The starting design is an 87-residue minibinder that rests its first and third helices against a STAS domain-containing protein from Silvanigrellales.

Target sequence: MTDALLFDWKKEDYVAISGMVDEHADFSPLFNKNLEKLFLDLKNVNRINSSGVRRWVIALEKLRDVELHYINCSFSVVEQLSMVPEFLTKKSHVESFDARYVCENCNTSQVVTLVVGYDIEAGLSKYLDGPDRLCPNCKSKMEFDHNPDSYLFFLSNLHNKKK

Starting binder sequence: GPKRTPEQKEQQYNQAYVGLLRTYLREYKALLAYLREHGEGVDPRDLDLLEQELAAFEAAINDPDAEWKAIFAAFRPAWERVMKILG

Structure prediction before any mutation:
């Protein structure tokens, strides 16, 4: 009960999900909504294990007729998207996700939300190095603090590419 | 702060990525051990195949020359086997 996923419905078709995606994860609050589209705000999904990923992929089968939009994907979610392509079907979209940048000159870091189709392009970018960003303090180029080949790999798996 | 060289950055990022995959390896090895003891109804051939797949996955993780895509490719059969077994 203390580890239960929390579903905060901001709108009829928009839910913020928080908590642990583990062996106890229950996605049934997403079922039986009779919606064409559903927006999932995943900013506060910060702990995922292999059992939780399995449960989520199984839950997606029950949502196969719903157009799913993943919003604000946390680092943990992004890492799993690249390892488990089953998160991304023809009816799934990743709208935005978090990335860490560091300024090695100022020895600071910044978490930014990258918007797919605005900050970074799906499908064109199988070999991305992460979008360029400047340090707000010293204006030096910030470093994308992930391995772009693995962290951004999910972008190559997106089915609904924009041209 | 001192700047990291391109080689240092790549090594650090690979260690973080391998660390995540090593967590999967550990969890799946524990799952295999559990299912061999308590897995009534699980096909023993699936458990034998999972064991082989985890050995290959572990070998890829421990190969200092393996690129992340090779480790990923070794991970995928174990993932698919667990999904088959547990549904």

All structures here, and all verdicts on whether binding rises, falls or holds, are computed rather than measured.

The binder's Leu20, Leu21, Tyr24, Phe72 and Phe75 gather around target Met83. Its helix 1 also reaches target Ser50 and the loop from Glu143 to Asn147, while helix 3 covers target Val53, Arg54, Val57 and Phe153. Each mutant is made from and compared with the baseline, the best design so far.

If the Pro2Asn, Tyr24Leu, Met83Glu mutant were made, would it lose grip on the target?

Result: Yes, its grip is predicted to loosen, and no reliable pose emerges. Leucine cannot repeat binder Tyr24's hydrogen bond to target Gln80, and glutamate replaces the binder's own Met83, which lies against target Arg54 and Val57. Either could contribute.

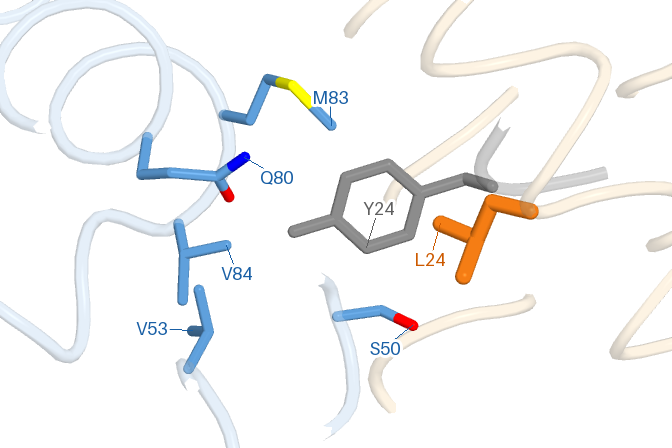
Tyr24Leu, with the old side chain gray, the new one orange, and target residues including Ser50, Gln80 and Met83 blue. Each close-up shows one of several predicted models, with close polar atoms joined by dashes; a bond that most other predictions lack is treated as absent in the text.

Can you tell whether Leu20Ala, Glu27Thr and Trp79Met damage the interface?

Result: Yes, predicted binding suffers greatly. In the baseline, binder Leu20 touches target Met83, Glu27 hydrogen-bonds to target Ser50, and Trp79 covers target Val53, Arg54, Val57 and Val84. Smaller side chains may leave these sites underfilled, though the mutant's placement is uncertain.

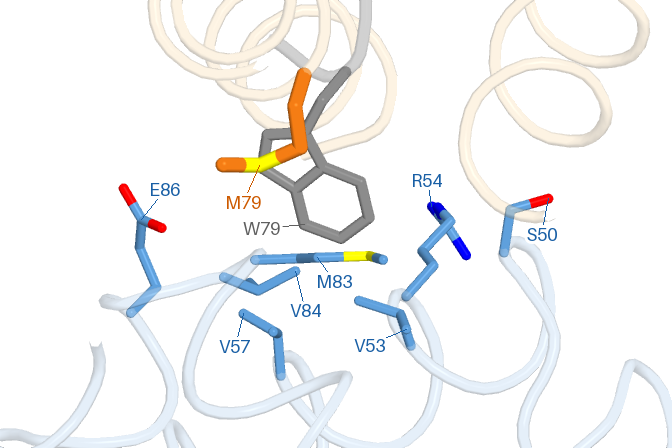
Trp79Met beside target Val53, Arg54, Val57 and Val84.

Do Gly1Ser, Lys3Tyr and Trp68His improve binding, or are they a liability?

Result: They are a large predicted liability, leaving no trustworthy pose. Binder Gly1 and Lys3 only graze the target, whereas Trp68 rests on target Asp149, Ser150 and Phe153. The smaller, more polar histidine is a plausible cause, but is not tested alone.

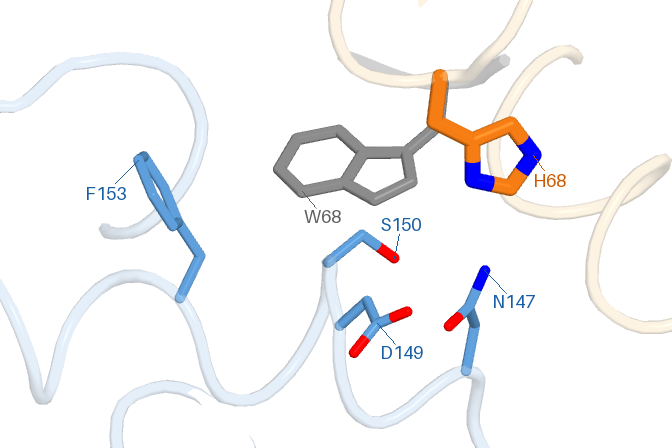
Trp68His, laid onto the baseline pose, near target Asp149, Ser150 and Phe153.

Would a mutant carrying Lys9Tyr, Trp68His and Met83Lys lose its grip?

Result: Yes, its modelled grip loosens sharply, and its position is unresolved. Besides giving up the tryptophan, it removes binder Lys9's salt bridge to target Glu143. Lysine at binder position 83 might also repel target Arg54.

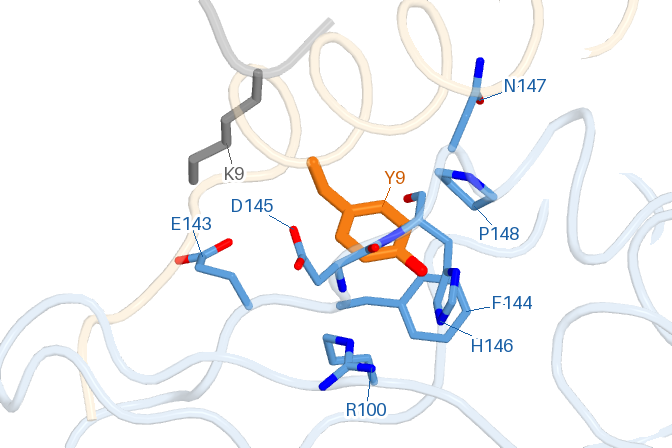
Lys9Tyr, overlaid on the baseline pose, near target Glu143, Phe144 and Asp145.

Would Tyr17Glu, Tyr28Phe and Phe75Ala harm the interface?

Result: Yes, binding is expected to suffer badly. Binder Tyr17, Tyr28 and Phe75 originally meet target Ser150, Ser50 and Met83, respectively. Losing the rings at 17 and 75 may strip away useful packing, but there is no dependable pose to confirm it.

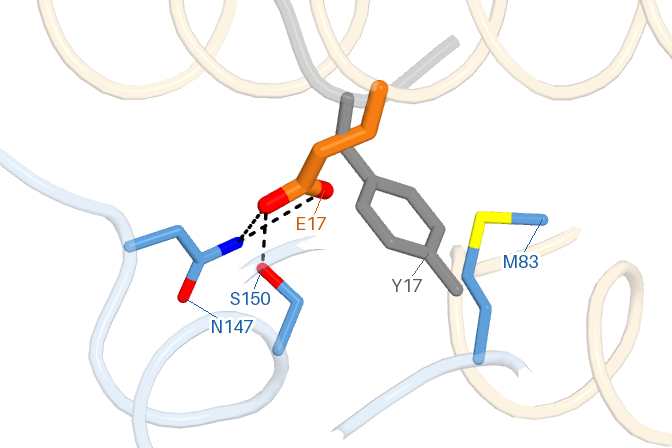
Tyr17Glu with target Met83, Asn147 and Ser150.

Is the combination of Lys9Glu, Phe75Ser and Arg76Ser an improvement or a liability?

Result: It is a severe computed liability, with no settled pose, so the starting design remains the baseline. The mutations remove the positive charges that pair with target Glu143 and Glu86, along with a ring against target Met83. Both charge matching and packing probably suffer.

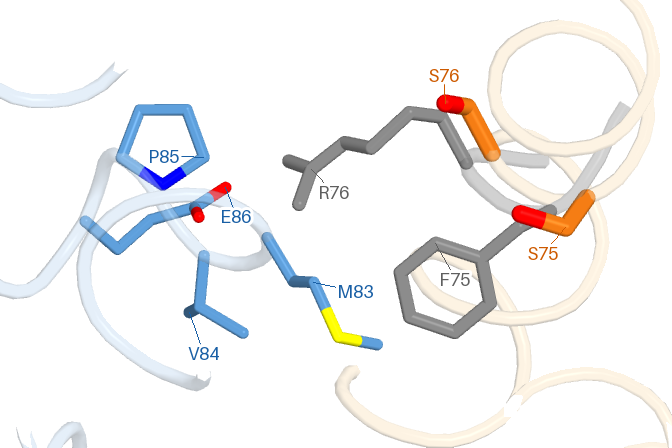
Arg76Ser and Phe75Ser, laid onto the baseline pose, beside target Met83, Pro85 and Glu86.

If Trp68Phe, Lys69Arg and Trp79Phe were introduced, would the binder lose grip?

Result: No, its predicted grip tightens, and this mutant becomes the baseline. On helix 3, Phe68 keeps target Ser150 and Phe153, and Phe79 keeps target Val53 and Val84. Where Lys69 has no lasting contact, Arg69 forms a salt bridge with target Asp149, hydrogen-bonds to the backbone of target Ser125 and lies against target Phe153. Arginine's broad, flat charged group suits such a site, though the three mutations share the credit.

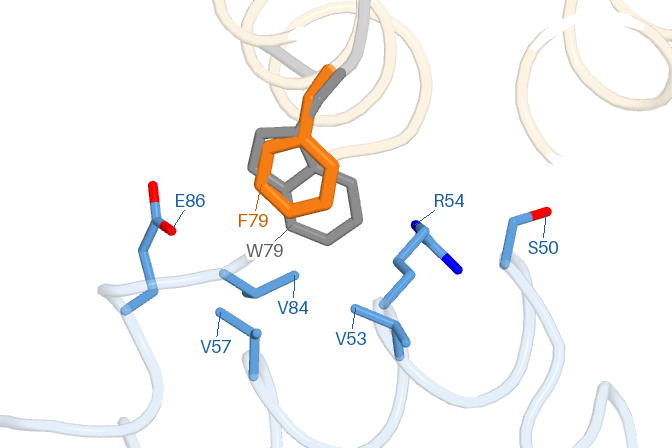
Trp79Phe among target Val53, Arg54, Val57 and Val84.

Can you tell whether Arg69Lys, Phe72Asp and Phe79Tyr damage the interface?

Result: Yes, computed binding drops steeply, and the binder cannot be placed with confidence. Arg69 is gone, and aspartate replaces a ring that sits on target Met83 and Phe153, where burying a charge is probably costly. The effect of Tyr79's hydroxyl cannot be separated out.

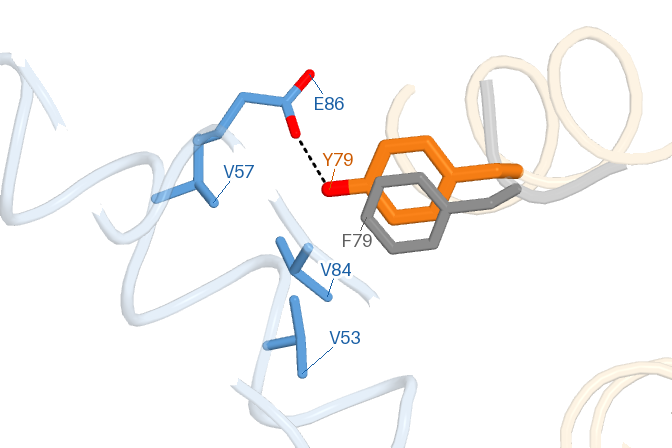
Phe79Tyr near target Val53, Val57, Val84 and Glu86.

Do Tyr13His and Arg26Asn help binding, or hinder it?

Result: They greatly improve predicted binding, and both join the baseline. Binder His13 keeps the tyrosine's hydrogen bond to target Asp145 and its packing along that loop, but drops the bond to target Phe144's backbone. Position 26 has no steady contact before or after. Elsewhere, binder Phe68 gains target Asp149 and Tyr17 leaves target Met83. These shifts do not explain so large a gain.

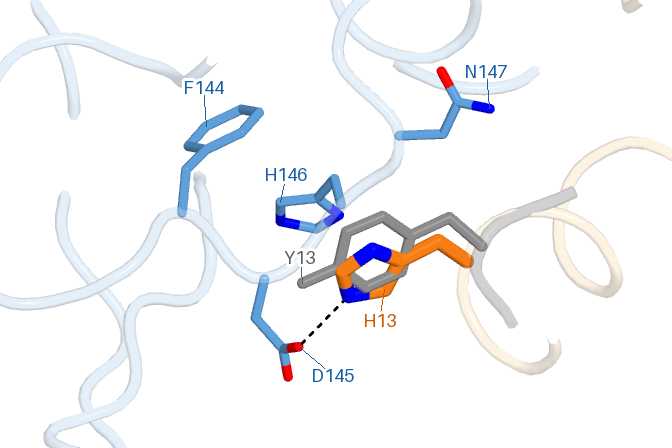
Tyr13His against target Phe144, Asp145, His146 and Asn147.

If the Val18Lys, Leu20Ala, Leu21Phe mutant were made, would its hold weaken?

Result: No, its hold is predicted to strengthen, and all three mutations are carried forward. Binder Ala20 gives up target Glu79 and Gln80 but still touches target Met83, as does Phe21. Position 18 stays clear of lasting contact. A small residue beside a larger ring may fit the methionine better than two leucines.

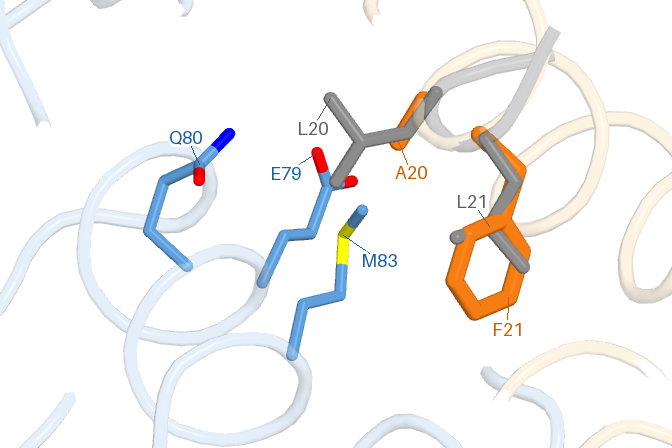
Leu20Ala and Leu21Phe beside target Glu79, Gln80 and Met83.

Would Tyr17His and Ala20Thr damage the interface?

Result: Yes, binding is expected to suffer. Binder His17 keeps target Ser150 but loses Asn147, while Thr20 stays on target Met83 and adds a hydrogen bond to target Glu79. That bond may not repay the lost packing or the cost of drawing polar groups out of water.

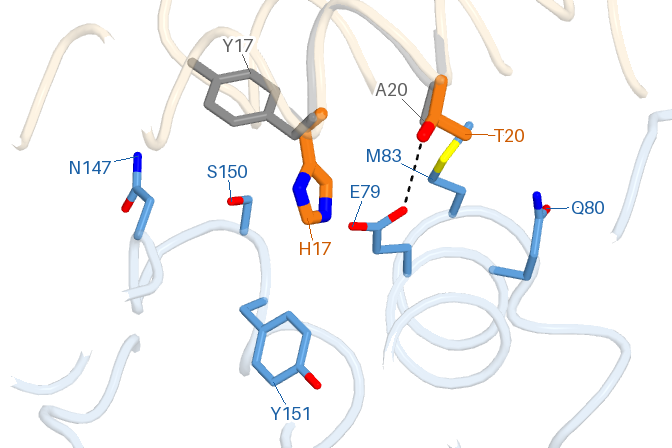
Tyr17His and Ala20Thr with target Glu79, Met83, Asn147 and Ser150.

Do Lys3Val and Phe72Leu improve binding, or are they a liability?

Result: Neither; they are about neutral in the prediction and are not kept. Binder position 3 still only brushes the target. Leu72 retains target Met83 and Phe153 but loses Pro85, which binder Arg76 picks up. A hydrophobic side chain without a ring seems sufficient at 72.

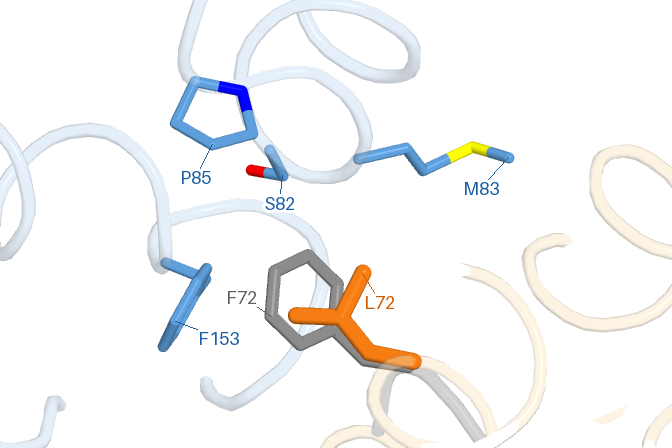
Phe72Leu near target Ser82, Met83, Pro85 and Phe153.

With Phe79Arg, Met83Leu and Leu86Phe, would the binder lose grip?

Result: Yes, its modelled grip loosens. Binder Arg79 leaves target Val53, gaining a salt bridge to target Glu86 and a hydrogen bond to target Met83's backbone. Binder Leu83 and Phe86 still meet target Arg54. However, binder Phe75 and Arg76 lose their contacts with target Met83, and Tyr28 leaves target Ser50, so the new interactions may come at the expense of established ones.

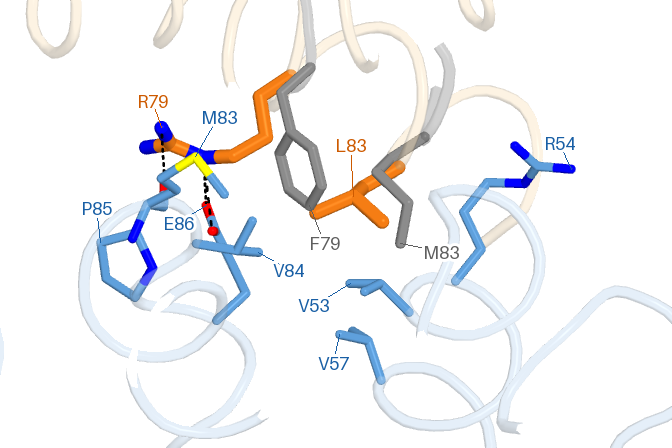
Binder Phe79Arg and Met83Leu among target Val53, Arg54, Val84 and Glu86.

Can you tell whether Tyr24Leu, Glu27Ser and Phe68Leu harm the interface?

Result: Yes, predicted binding suffers heavily, and the binder shifts position. Leu24 keeps only target Met83, losing Ser50 and the hydrogen bond to Gln80. Ser27 makes none of the glutamate's bonds to target Ser50, and Leu68 leaves target Ser150 and Phe153. The shorter side chains probably remove anchors at both ends of the interface.

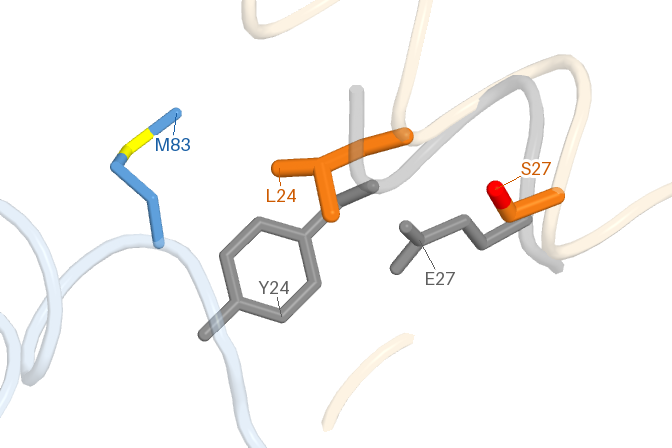
Tyr24Leu and Glu27Ser with target Met83, the old binder laid onto the new pose.

Are His13Leu and Phe72Tyr a benefit or a liability?

Result: Neither; computed binding is about the same, and the baseline stands. Binder Leu13 loses the hydrogen bond to target Asp145 but still lies along that loop, while Lys9 gains a bond to target Phe144's backbone. Tyr72 keeps target Met83 and Phe153, ceding Pro85 to binder Arg76. The gains and losses may cancel.

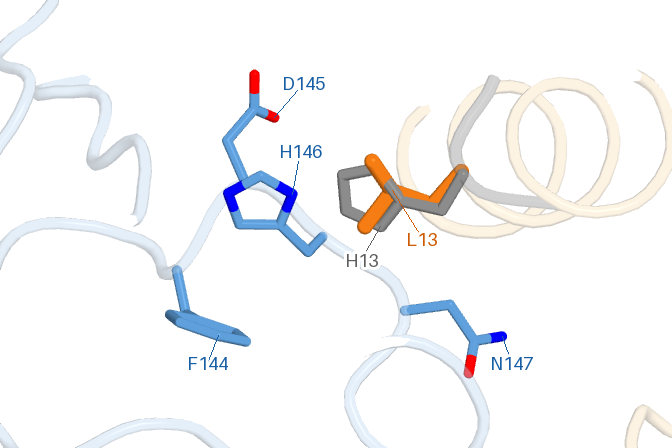
His13Leu against target Phe144, Asp145, His146 and Asn147.

The best design overall carries Tyr13His, Val18Lys, Leu20Ala, Leu21Phe, Arg26Asn, Trp68Phe, Lys69Arg and Trp79Phe, and is predicted to bind far better than the start.

Final binder sequence: GPKRTPEQKEQQHNQAYKGAFRTYLNEYKALLAYLREHGEGVDPRDLDLLEQELAAFEAAINDPDAEFRAIFAAFRPAFERVMKILG

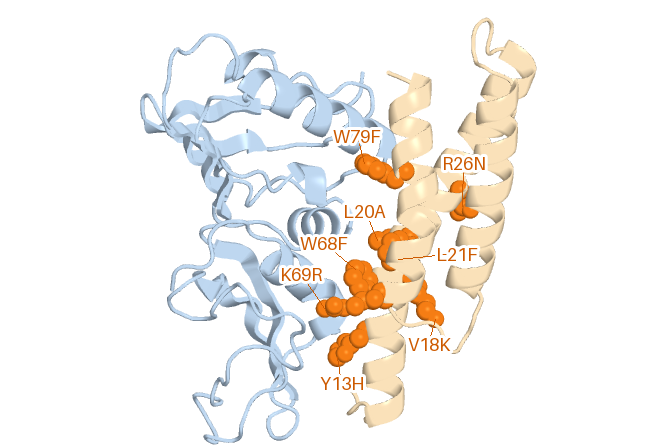
The final complex, with the target pale blue, the binder pale orange and side chains that differ from the start as orange spheres.

For this target, the predictions favor a hydrophobic enclosure for its Met83, built from binder Ala20, Phe21, Tyr24, Phe72 and Phe75, with leucine or tyrosine tolerated at 72. Phenylalanines at binder 68 and 79 suit the patches at target Phe153 and at Val53 and Val84. Around this core, they favor polar side chains that reach their partners: binder Tyr24 to target Gln80, Glu27 to target Ser50, Arg69 to target Asp149, Arg76 to target Glu86 and Lys9 to target Glu143. Histidine or leucine at binder 13, with Tyr17 nearby, fits the target loop around Asn147.

Because the mutations come in groups, these preferences are inferences. The predictions argue against shortening binder 24, 27 or 75, putting histidine at 68, or placing a charge at 72, 79 or 83. They also suggest avoiding a new hydrogen bond or salt bridge when its price is existing packing.